An isoleucine on a helix of the target, a phage protein, sat where two helices of the starting 82-residue minibinder met its surface. All the structures and binding outcomes described here came from computation, and none was measured.

Target sequence: MGNIPTPKANNFLEELKTIPHLIETLERDANLMSRSLVKSPQWSDMKVSGGVKQSQEDKNIKMLHMVSYYSDQIERLKDRRQEMANLIVQSMGICESHVLLTTYLDCDGDYERARERLNIGNRNKYFMFVRRGKESLELILKNTN

Starting binder sequence: AASLAELIASAFRRLLERFAEASEEEPDSAIRLLESFVRSVRRHVRRRGGDDDDDDDLELVVAALERHIDVLARMVRRRRRR

That isoleucine, target I94, touched F12 on the binder's first helix and A64 and L65 on its third. The third helix made the remaining contacts, from binder D57 and L60 near target K125 and F129 to a run of arginines facing target E75 and D79.

The first step was L65I, and predicted binding improved. Both side chains rested against target I94, so the gain may have come from a better fit of the branched isoleucine to the same partner. The swap was kept.

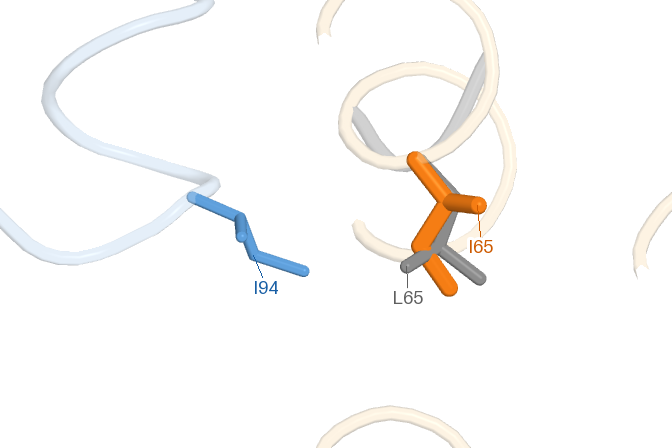
L65I is shown beside target I94, with the old side chain gray, the new one orange and the target residue blue. These views use one predicted model apiece and draw its polar contacts as dashes; some don't hold up in repeat predictions, and the text doesn't count them.

With A11P/R18G, predicted affinity was much lower, and the incumbent stayed. Neither first-helix position had a lasting target contact before or after. Proline and glycine both tend to destabilize helices, so damage to the binder's fold was a plausible cause.

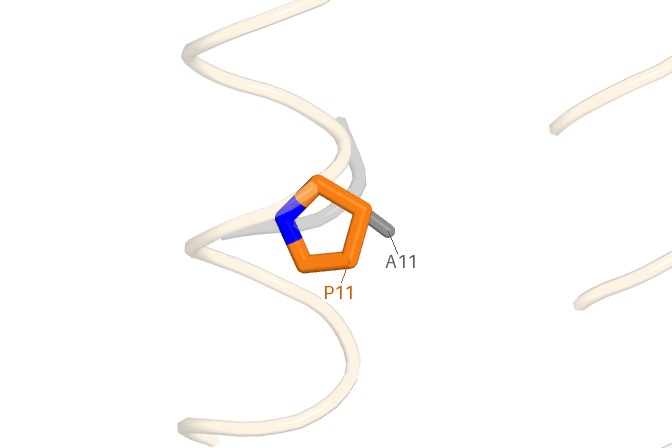
A11P is shown with no target residue near enough to draw.

Next came A20L/D55A/R67H/H68L, and the modelled interface improved. In the third helix, binder H68 had touched only target V89, whereas leucine also reached I94, S97 and H98. Binder H67 gave up the arginine's salt bridge to target D106 and hydrogen bond to T102, but stayed against H98 and L101 and hydrogen-bonded to H98. On the first helix, binder L20 and L16 now met target Q90. Binder A9 and V61 gained contact with target I94, binder A63 eased away from target H98, and position 55 remained outside the interface. Broader nonpolar coverage probably helped, though no single swap could be credited. All four were carried forward.

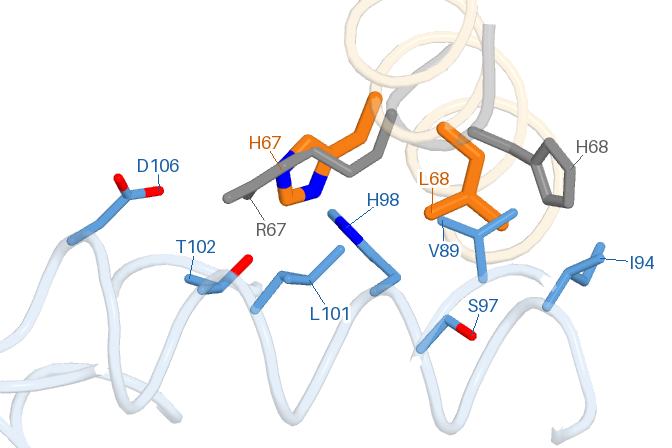
R67H/H68L is shown among target V89, I94, S97, H98, L101, T102 and D106.

L4P/V61A was computed to be favorable and joined the incumbent. Binder position 4 stayed off the target, and shortening position 61 left it only grazing target I94. Elsewhere, binder F12 gained target V89, and binder R78 added a hydrogen bond to the backbone of target E75. The smaller side chain may have let the helices settle, and a proline so near a helix's start is usually tolerated, but the two effects were not separated.

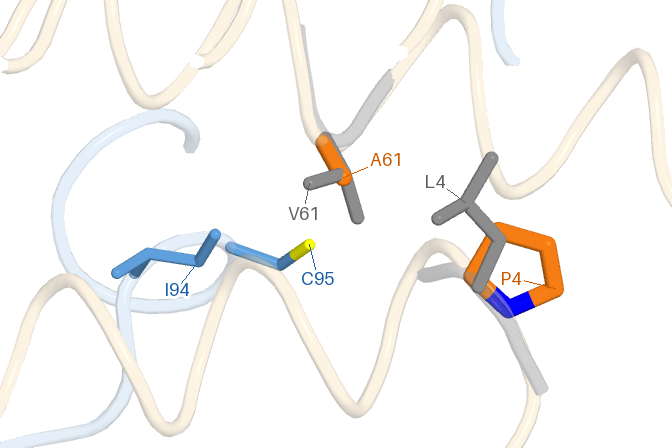
L4P/V61A is shown with target I94 and C95.

R78T/R82E reduced predicted binding and was dropped. Near the end of the third helix, binder R78 had formed salt bridges with target E75 and D79, while threonine kept only a contact with target K78. Binder E82 paired with that lysine but also put a negative charge near target E75. This acidic patch seemed to prefer a positive partner.

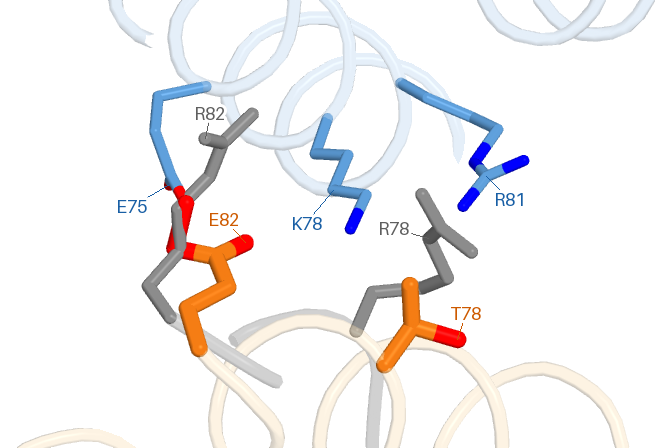
R78T/R82E is shown near target E75, K78 and R81, with the old binder superposed on the new pose.

After A9L/R74H, the modelled interface deteriorated sharply, and neither swap was kept. Binder position 9 still lay on target I94, and position 74 still only brushed target Q82. However, binder F12 lost target V89, and binder L16 and L20 lost target Q90, suggesting that the larger leucine pushed the first helix away.

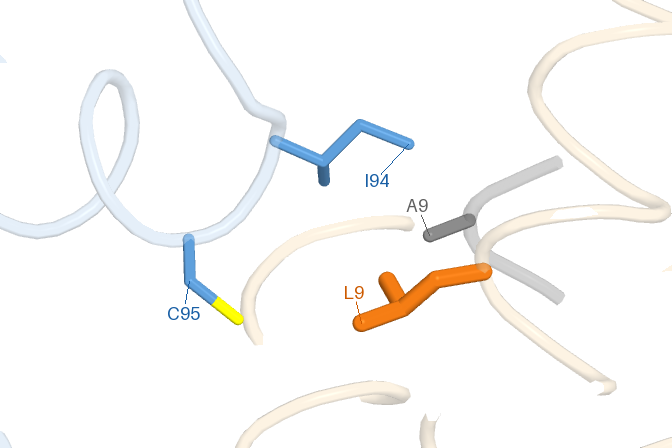
A9L is shown beside target I94 and C95.

The step A64G/L72F/M75K/R78N was computed to be strongly unfavorable and was discarded. Along the third helix, glycine gave up most of the alanine's contact with target I94 and H98, lysine lost target N86, and asparagine lost the salt bridges to target E75 and D79. Binder F72 picked up N86, but the first helix lost target V89 and Q90. Weaker packing and missing charge pairs could both have contributed.

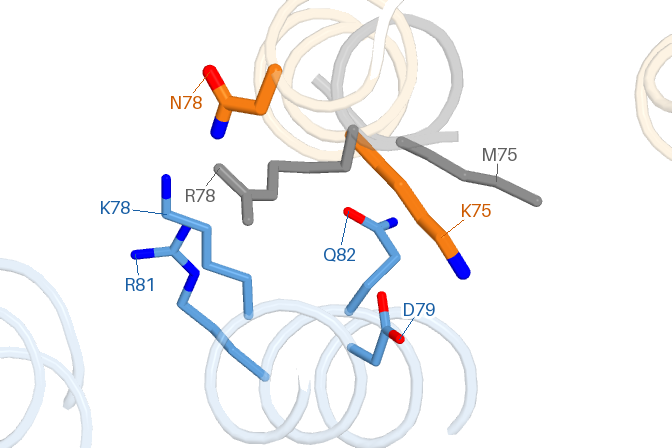
M75K/R78N is shown near target K78, D79, R81 and Q82, with the old binder superposed on the new pose.

A64V/I65R/L68K/L72F gave far lower predicted affinity, leaving the incumbent in place. The variant could not be reliably positioned on the target. The original residues had covered target V89, I94, S97 and H98, and burying arginine and lysine against that largely nonpolar surface would probably be costly.

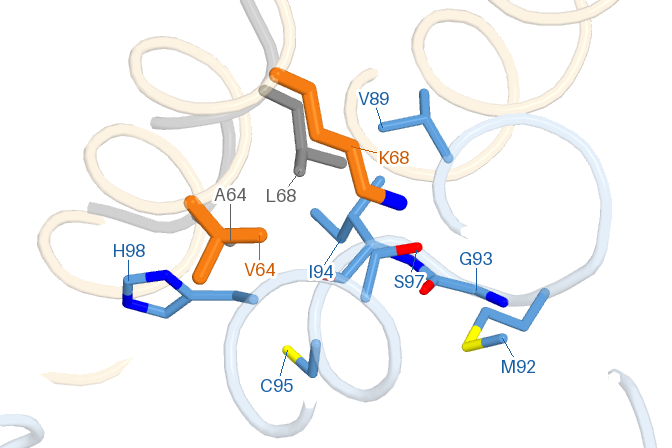
A64V/L68K is overlaid on the earlier pose near target V89, I94, S97 and H98.

For L60T/L68I/R78M/R82K, predicted binding was greatly reduced, and the set was rejected. Binder I68 kept the leucine's partners, but T60 lost the hydrophobic cluster of target C95, I120 and F129. Binder M78 traded the acidic pair for contact with target R81, and binder K82 scarcely reached target E75. The binder shifted, and its D57 parted from target K125, consistent with a loss of anchoring at both ends of the third helix.

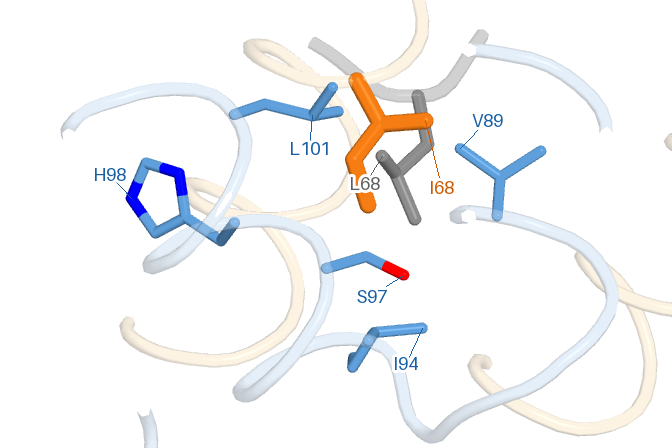
L68I is shown with target V89, I94, S97, H98 and L101.

L34A/A63R/I65F/V71L made the modelled interface deteriorate severely and was set aside. No dependable binding geometry emerged. Binder I65 had fitted against target I94, and binder V71 against target A85 and V89, so larger residues may have crowded the interface. L34, on the binder's second helix, had no steady target contact but may have supported the fold.

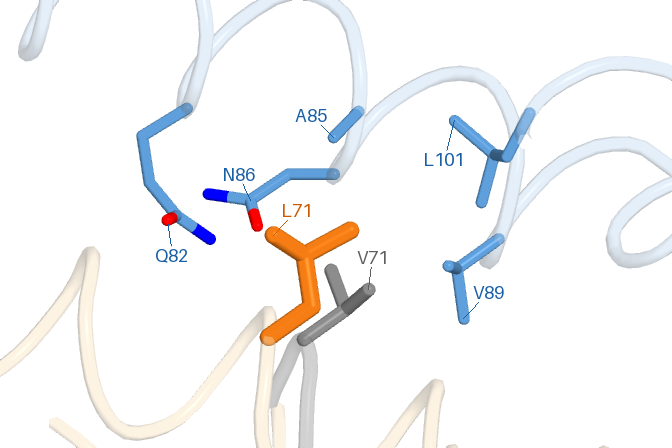
V71L is overlaid on the earlier pose near target Q82, A85, N86, V89 and L101.

The single swap L68Y lowered predicted affinity steeply and was not retained. The leucine had nestled among target V89, I94 and S97, whereas the tyrosine variant had no trustworthy placement. Its large, hydroxyl-bearing ring was probably too much for that space.

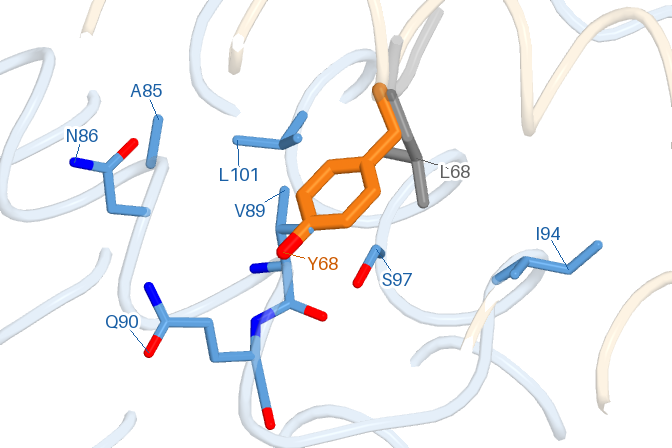
L68Y is overlaid on the earlier pose near target A85, V89, I94, S97 and L101.

A9E/F19Y was computed to be highly unfavorable, so the incumbent stood. Binder E9 stayed on target I94 and even hydrogen-bonded to its backbone, while position 19 remained out of contact. Binder F12 lost target V89, and binder R78 lost its bond to the backbone of target E75. The cost of placing a charge beside a hydrophobic residue may have outweighed the new bond.

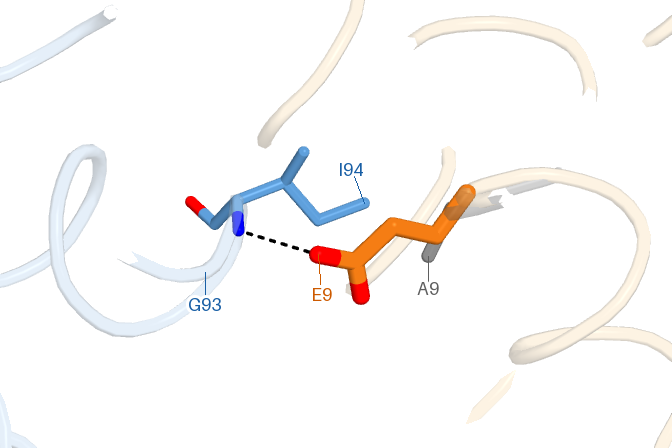
A9E is shown beside target G93 and I94.

With H67F/V71Y, predicted binding was much reduced, and both swaps were dropped. Phenylalanine still lay against target H98 and L101 but could not make the histidine's hydrogen bond. Tyrosine formed new hydrogen bonds to target N86, while the backbone bond to target Q82 disappeared. Binder A64 gained target C95, but binder F12, L16 and L60 lost target V89, Q90 and C95, respectively. The added bulk appeared to disturb packing well beyond the swapped positions.

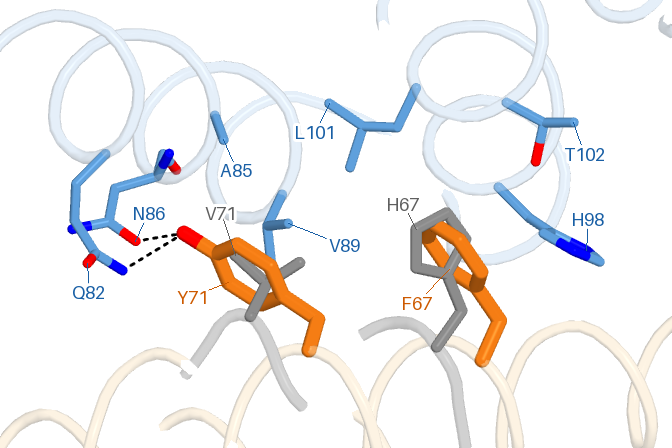
H67F/V71Y is shown among target Q82, A85, N86, V89, H98 and L101.

A63F was tried alone, and the modelled interface deteriorated drastically. The third-helix alanine had only skimmed target H98, and the variant could not be placed with confidence, so the contacts did not explain the loss. There may have been no room for a ring, and alanine stayed.

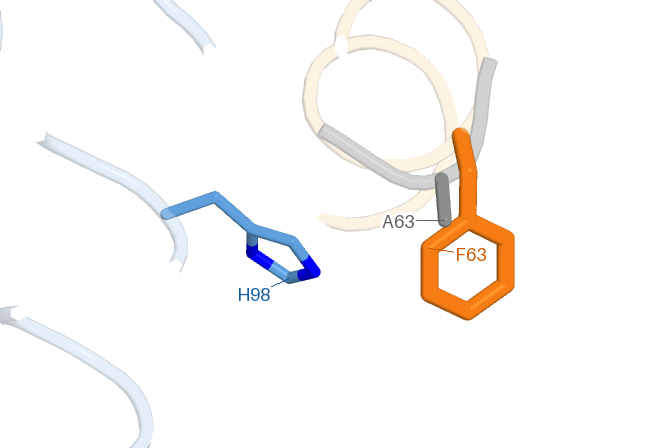
A63F is shown beside target H98.

I65V left predicted binding essentially unchanged, and the incumbent was retained. The shorter valine only grazed target I94, which suggested that close contact from this binder position was not essential.

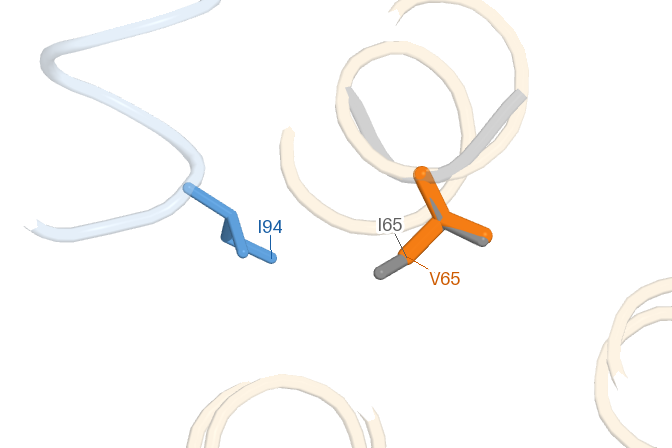
I65V is shown beside target I94.

For R13N/A61I/H67L/R81E, predicted affinity was far lower, and nothing was carried forward. The variant's position on the target was uncertain. The swaps removed the side chains that had hydrogen-bonded to the backbone of target M92 and to target H98, along with an arginine paired with target E75 and D79. They also added bulk beside target I94. Any of these changes could have mattered.

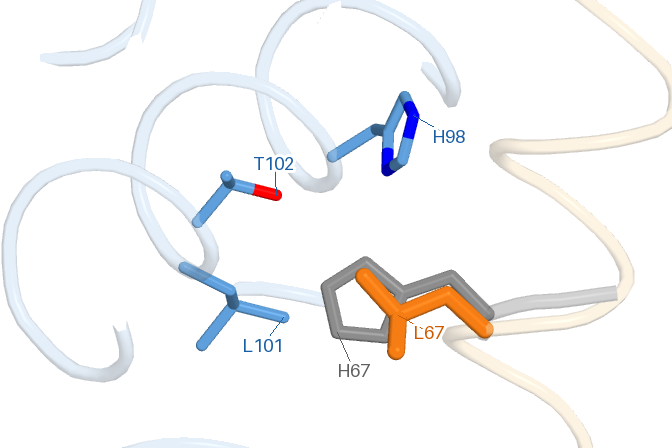
H67L is overlaid on the earlier pose near target H98, L101 and T102.

A9Y/F12G/L20K/L60I was computed to be very unfavorable and was rejected. No reliable complex was obtained. Glycine removed the binder ring that had covered target V89 and I94, a plausible cause. However, the other swaps also altered residues facing target I94, Q90 and the cluster around F129.

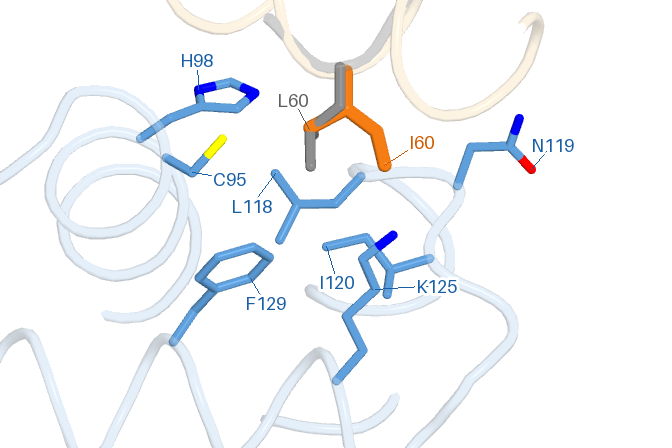
L60I is shown among target C95, H98, L118, I120 and F129.

The best design overall came from the fourth step and carried L4P/A20L/D55A/V61A/L65I/R67H/H68L. Its predicted binding was greatly improved over the start, and its interface was modelled with confidence.

Final binder sequence: AASPAELIASAFRRLLERFLEASEEEPDSAIRLLESFVRSVRRHVRRRGGDDDDADDLELAVAAIEHLIDVLARMVRRRRRR

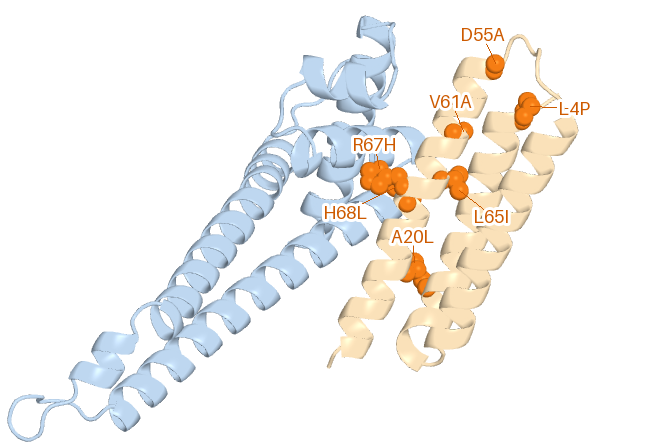
The whole final complex is shown with the target pale blue, the binder pale orange and the side chains that differ from the start as orange spheres.

The predictions favored a close-fitting nonpolar face over target V89 and I94. On the binder, that meant leucine at 68, isoleucine or valine at 65, phenylalanine at 12, valine at 71, and alanines at 9, 61, 63 and 64. Around this core, binder L16 and L20 covered target Q90, and binder H67 offered target H98 a hydrogen-bonding partner. One end of the third helix was held by binder L60 on target C95, I120 and F129, with binder D57 paired to target K125. The other was held by the long, positive side chains of binder R78 and R81 against target E75 and D79.

The clearest things to avoid, each tested alone, were tyrosine at binder position 68 and phenylalanine at 63. With less certainty, because the swaps came in groups, the predictions also disfavored charges against the nonpolar patch, extra bulk at binder positions 9 and 71, helix breakers in the body of the first helix, and removal of the arginines facing the acidic pair.